# Designing a minibinder against FhuF

The target is FhuF, a siderophore-iron reductase from Hyphomicrobiales. Its binding site is mostly helical, with aromatic and aliphatic side chains alongside charged residues and loops.

Target sequence: MNPDVASEKPVIDHPAASKDVAGIVDFADILARKAGAKYVYCTGKFVLGAPDDTQVLGCRALTGEETFSGLVDRYALRYGDGDRRAVVSMWTMYYFSTLMIGAAVSWLELRRILPLCLDRLNLAVDASSGEPRAFVFSDWGREDEGASVHEAFHEVIREHAELLIDAIAAQSGVSRKLLWANAAGYLSWIVGEVGRLTDPALAVEGRALLDDPFWPDGWKNPMHGMIRRECGQGGETIDRRRVCCLRYALPGIAGCGMVCPLPQGRN

Starting binder, 78 residues: DFFFFFFELKPEDLAAIERFLDNASDDDDSGDSEAAKIKRFARKGLRKLRQKLKDGTATQKERAKAKYLLNLLRYYNR

All structures and effects on binding here are computed predictions rather than measurements. Each step mutates the parent sequence, meaning the best binder so far.

## Step 1

Q: What does Tyr76Phe do in the binder's third helix?

A: Predicted stability is about the same, so the parent sequence stays. Tyr76 only grazes target Ala37, and phenylalanine finds no lasting partner, suggesting that the hydroxyl matters little.

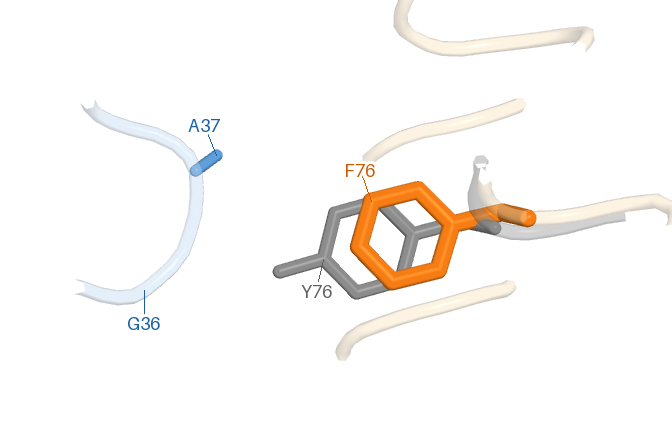
Tyr76Phe near target Gly36 and Ala37, with the old side chain gray, the new one orange and target residues blue. Each close-up shows one of several predicted models, with close polar atoms joined by dashes; the text goes by what most predictions agree on, which may be fewer bonds.

## Step 2

Q: How does Asp1Tyr/Phe3Leu, in the binder's N-terminal loop, fare?

A: The pair is predicted to be neutral and is dropped. Position 1 trades a glancing contact with target Met258 for another with Cys256. Leu3 merely brushes target Tyr186, where Phe3 has no consistent contact.

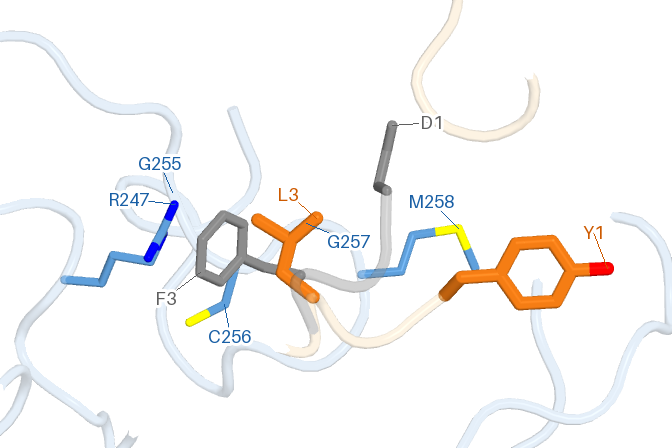
Asp1Tyr/Phe3Leu beside target Arg247, Cys256 and Met258.

## Step 3

Q: What follows when Phe6Tyr adds a hydroxyl in the same loop?

A: Modelled stability hardly moves, and Phe6 remains. Either ring lies against target Tyr41, Lys45, Ser97 and Ile101, although tyrosine loses the contact with Thr98.

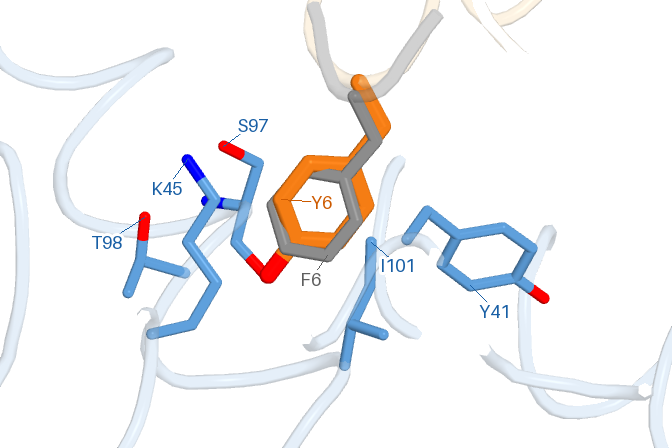
Phe6Tyr among target Tyr41, Lys45, Ser97, Thr98 and Ile101.

## Step 4

Q: What is the effect of Phe3Arg/Phe4Tyr?

A: No clear change is predicted, so neither mutation is kept. The original loop phenylalanines have no steady partners. Arg3 reaches target Trp189 and Tyr4 skims target Tyr186, without evident benefit.

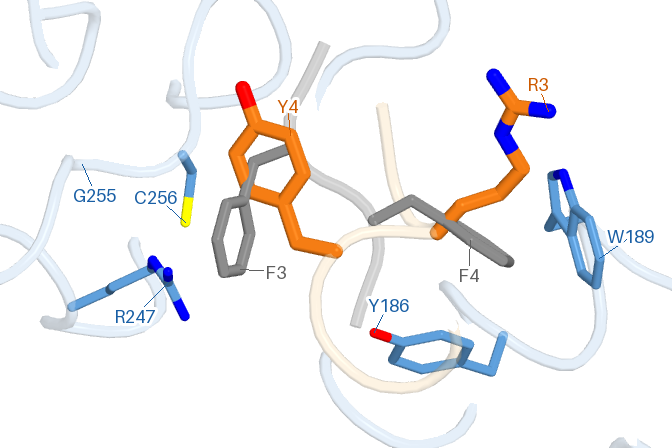
Phe3Arg/Phe4Tyr near target Tyr186 and Trp189, with the old binder overlaid on the new pose.

## Step 5

Q: How does the complex respond to Lys10Tyr, further along the loop?

A: This mutation is predicted to stabilize the complex and enters the parent sequence. Lysine's salt bridge to target Glu131 gives way to a hydrogen bond, and the ring rests against Glu131 and Arg133. Binder Glu12 also gains a salt bridge to target Arg133, though it approaches the like-charged Asp53. The added packing and pairing may outweigh the lost bridge.

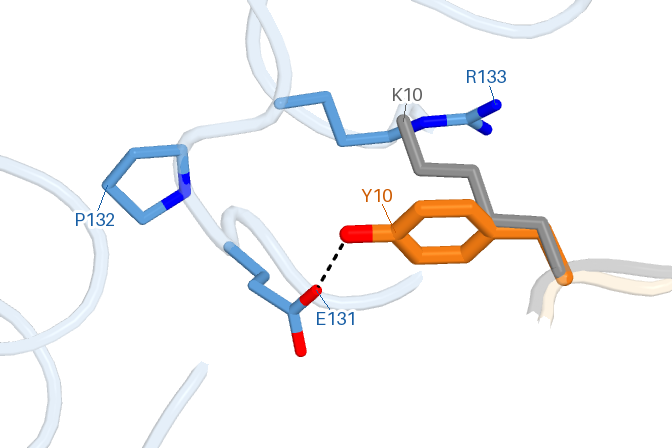
Lys10Tyr beside target Glu131 and Arg133, with the old binder overlaid on the new pose.

## Step 6

Q: What happens with Tyr10Leu/Arg78Gln?

A: Together they are predicted to destabilize the complex severely and are discarded. Leucine cannot make Tyr10's hydrogen bond to target Glu131, and glutamine removes the binder's C-terminal positive charge near target Asp29. The variant cannot be placed reliably, and neither mutation can be blamed alone.

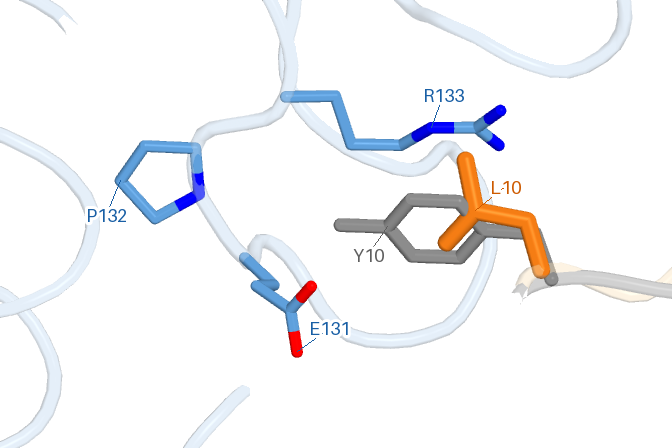
Tyr10Leu near target Glu131 and Arg133, with the variant superimposed on the earlier pose.

## Step 7

Q: What comes of Phe5Pro/Leu72Tyr, in the loop and third helix?

A: The pair is predicted to stabilize the complex, and both mutations carry forward. Phe5 contacts target Met90, Met93 and Tyr94, whereas proline sits against Tyr94, Ser97 and Tyr186, and binder Phe3 takes over the methionines. Tyr72 keeps leucine's contact with target Val40 and adds a hydrogen bond to the Ala37 backbone. Either change could explain the gain.

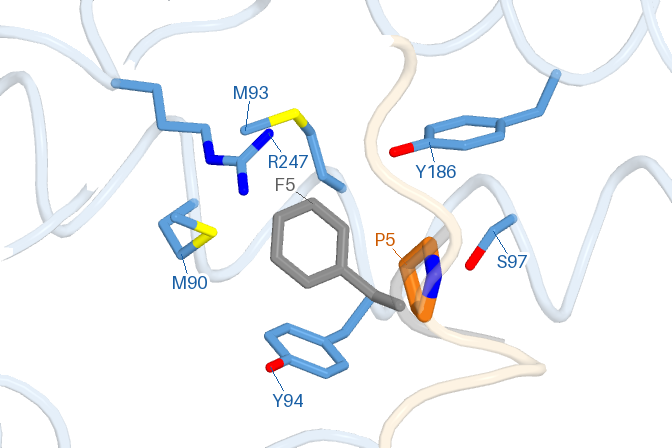
Phe5Pro among target Met90, Met93, Tyr94, Ser97 and Tyr186.

## Step 8

Q: What does a neighboring proline, Phe6Pro, do?

A: It is predicted to destabilize the complex, so Phe6 stays. The phenyl ring nestles among target Tyr41, Cys42, Lys45, Ser97, Thr98 and Ile101. Proline only grazes part of this pocket and is probably too short to fill it. Binder Asp1 also loses its backbone hydrogen bond to target Cys256.

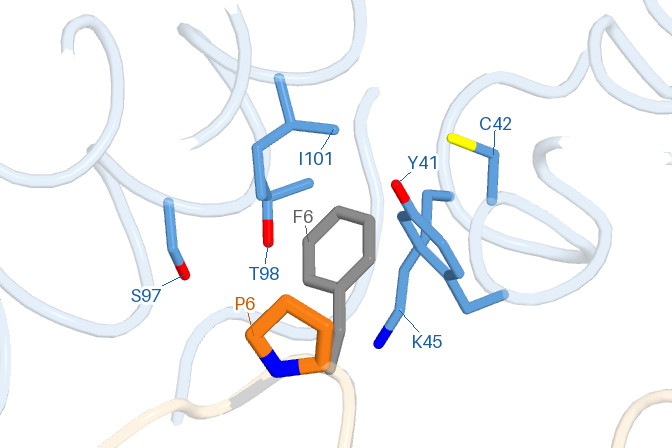
Phe6Pro with target Tyr41, Ser97 and Ile101.

## Step 9

Q: What if Pro5Phe/Tyr10Lys restores two starting residues?

A: Predicted stability is roughly unchanged, and the parent sequence stands. Phe5 reclaims target Met90 and Met93 from binder Phe3, while Lys10 again forms a salt bridge with target Glu131. This variant differs from the start only by Leu72Tyr, suggesting that Tyr72 supplies much of the advantage so far.

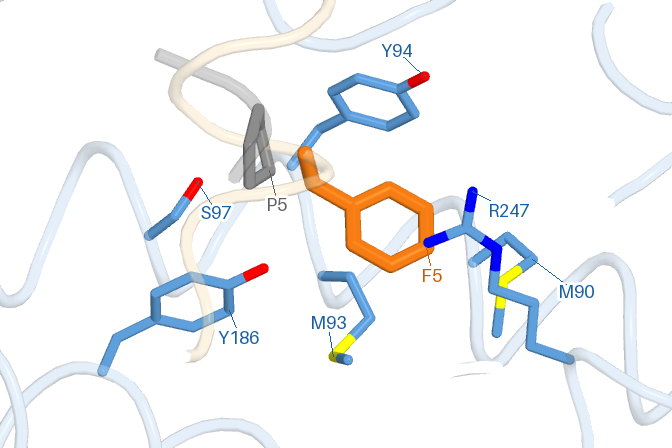
Pro5Phe among target Met90, Met93, Tyr94 and Arg247.

## Step 10

Q: How does Phe6Gly affect the complex?

A: A large destabilization is predicted, and the mutation is rejected. No dependable binding arrangement emerges. Glycine removes the ring lying between target Tyr41 and Ile101, probably emptying the pocket and loosening the loop.

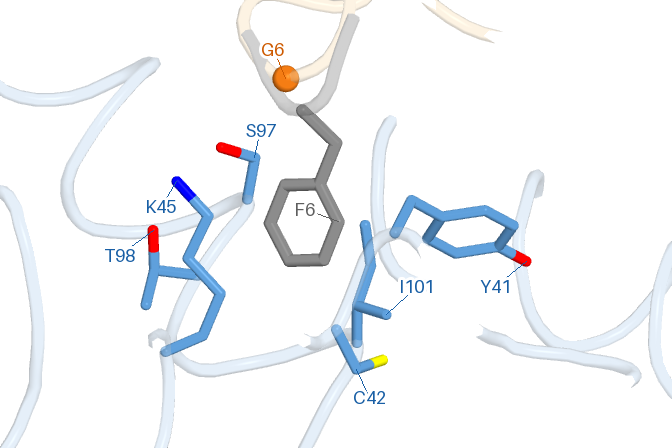
Phe6Gly with target Tyr41, Cys42, Thr98 and Ile101.

## Step 11

Q: What results from Tyr75Met in the third helix?

A: Methionine is predicted to stabilize the complex and joins the parent sequence. Tyrosine touches target Ala32, Ala37 and Val40, while methionine touches Ala28, Ala32 and Val40. A flexible nonpolar chain may fit these small side chains better. Binder Phe4 also gains contacts with target Tyr41 and Ile101, so the benefit may not be wholly local.

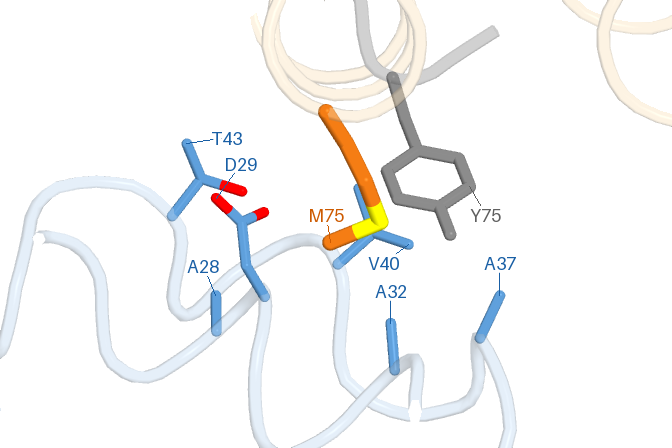
Tyr75Met beside target Ala28, Ala32, Ala37 and Val40.

## Step 12

Q: How does Phe6Tyr fare in the current parent sequence?

A: This time it is predicted to destabilize the complex and is not kept. Tyrosine retains the ring's contacts and adds hydrogen bonds to the backbone of target Ser97 and Thr98, so the contacts do not explain the loss. Given step 3, any cost of burying the hydroxyl seems to depend on the rest of the binder.

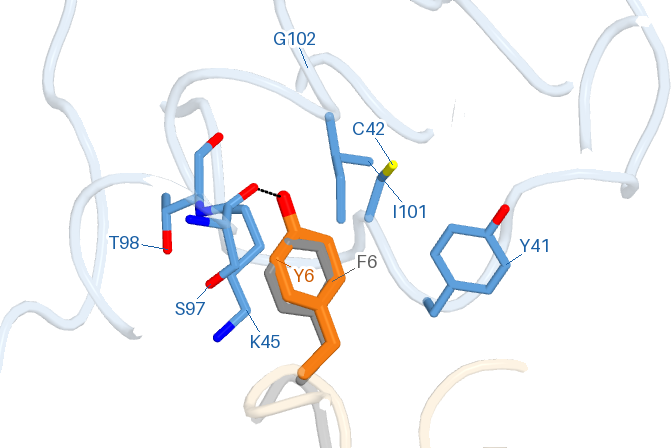
Phe6Tyr among target Tyr41, Ser97, Thr98 and Ile101.

## Step 13

Q: What is the outcome of Phe6Glu/Arg78Asn?

A: The combination is predicted to destabilize the complex greatly and is dropped. Glutamate substitutes a charge for the pocket-filling ring, and asparagine cannot keep arginine's salt bridges to target Asp26 and Asp29. Both are plausible costs, but they cannot be separated, and the variant's placement is uncertain.

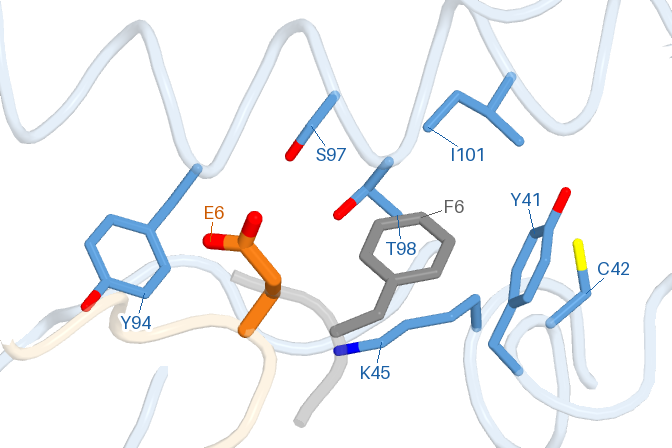
Phe6Glu near target Tyr41, Lys45 and Ile101, with the variant superimposed on the earlier pose.

## Step 14

Q: What does Pro5Tyr do in the loop?

A: It is predicted to destabilize the complex strongly, so proline remains. Tyrosine leaves target Ser97 and Tyr186 for Met90, Met93 and a hydrogen bond to Arg247. Binder Phe3 loses its contacts with target Met90 and Tyr94 and its backbone hydrogen bond to Tyr186. Phenylalanine also displaces Phe3 in step 9 without an overall penalty, so the hydroxyl or the changed sequence context may matter more than bulk.

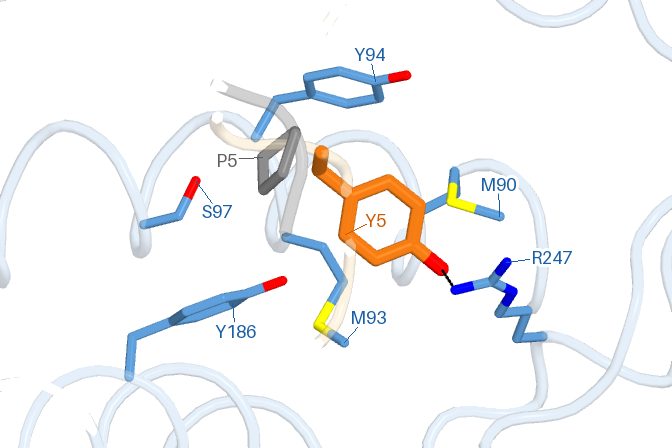
Pro5Tyr among target Met90, Met93, Tyr94 and Arg247.

## Step 15

Q: What happens when Glu8Arg reverses a loop charge?

A: The complex is predicted to be about as stable, and Glu8 stays. Glutamate pairs with target Arg78 and hydrogen-bonds to Tyr94, but lies near Glu131. Arginine pairs with target Glu131 but lies near target Arg78. Each apparently combines an attraction with a repulsion.

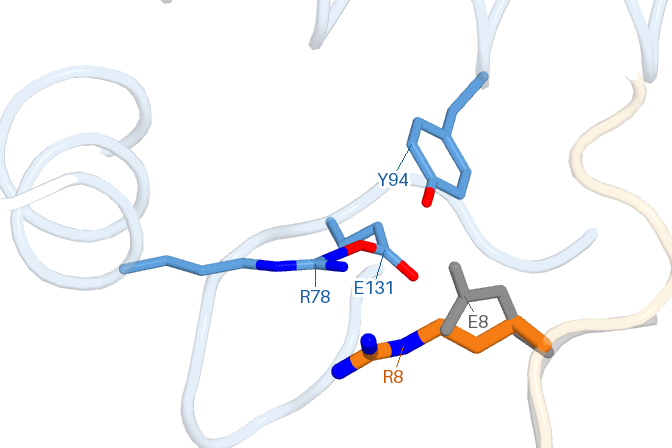
Glu8Arg with target Arg78, Tyr94 and Glu131.

## Step 16

Q: What is the effect of Asp1Glu at the N-terminus?

A: The prediction is essentially neutral, leaving Asp1 in place. Both residues hydrogen-bond through their backbone to target Arg247 and Cys256, and glutamate adds Gly255. Backbone contacts plausibly depend little on side-chain length.

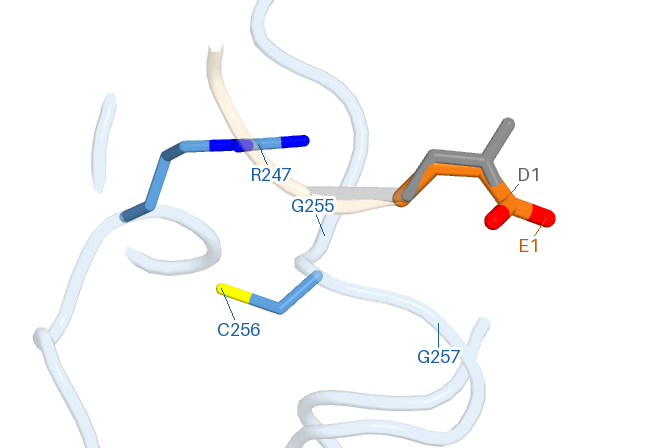
Asp1Glu beside target Arg247, Gly255 and Cys256.

## Step 17

Q: How does Arg47Lys, in the second helix, fare?

A: Computed stability stays level, and the parent sequence is retained. Neither side chain makes lasting contact with the target, which probably explains the result.

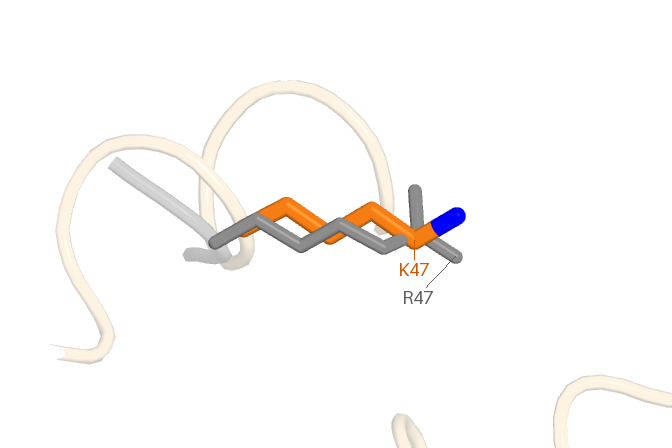
Arg47Lys, with no target residue close enough to draw.

## What FhuF wants from a binder

The best design comes from step 11 and carries Phe5Pro/Lys10Tyr/Leu72Tyr/Tyr75Met. Its interface is confidently modelled, and its complex is predicted to be far more stable than the starting one.

Final sequence: DFFFPFFELYPEDLAAIERFLDNASDDDDSGDSEAAKIKRFARKGLRKLRQKLKDGTATQKERAKAKYLLNYLRMYNR

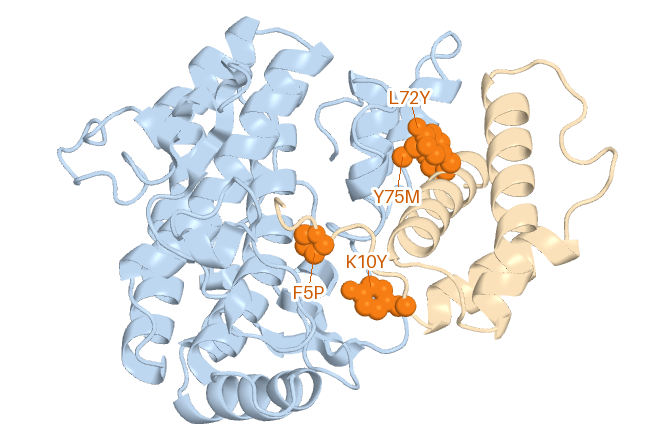
The final complex, with the target pale blue, the binder pale orange and side chains that differ from the start as orange spheres.

The predictions favor an aromatic N-terminal loop, anchored by Phe6 between target Tyr41 and Ile101. Pro5 fits while Phe3 covers target Met90 and Met93. Tyr10 suits target Glu131 and Arg133, although Phe5 with Lys10 does about as well once Tyr72 is present.

On the third helix, they favor tyrosine at 72 and the flexible, nonpolar methionine at 75, both against target Val40. Binder Arg78 complements target Asp26 and Asp29, though it is never mutated alone.

The predictions argue against proline or glycine at position 6, against tyrosine at 5 or 6 in the final design, and against the pairs Tyr10Leu/Arg78Gln and Phe6Glu/Arg78Asn.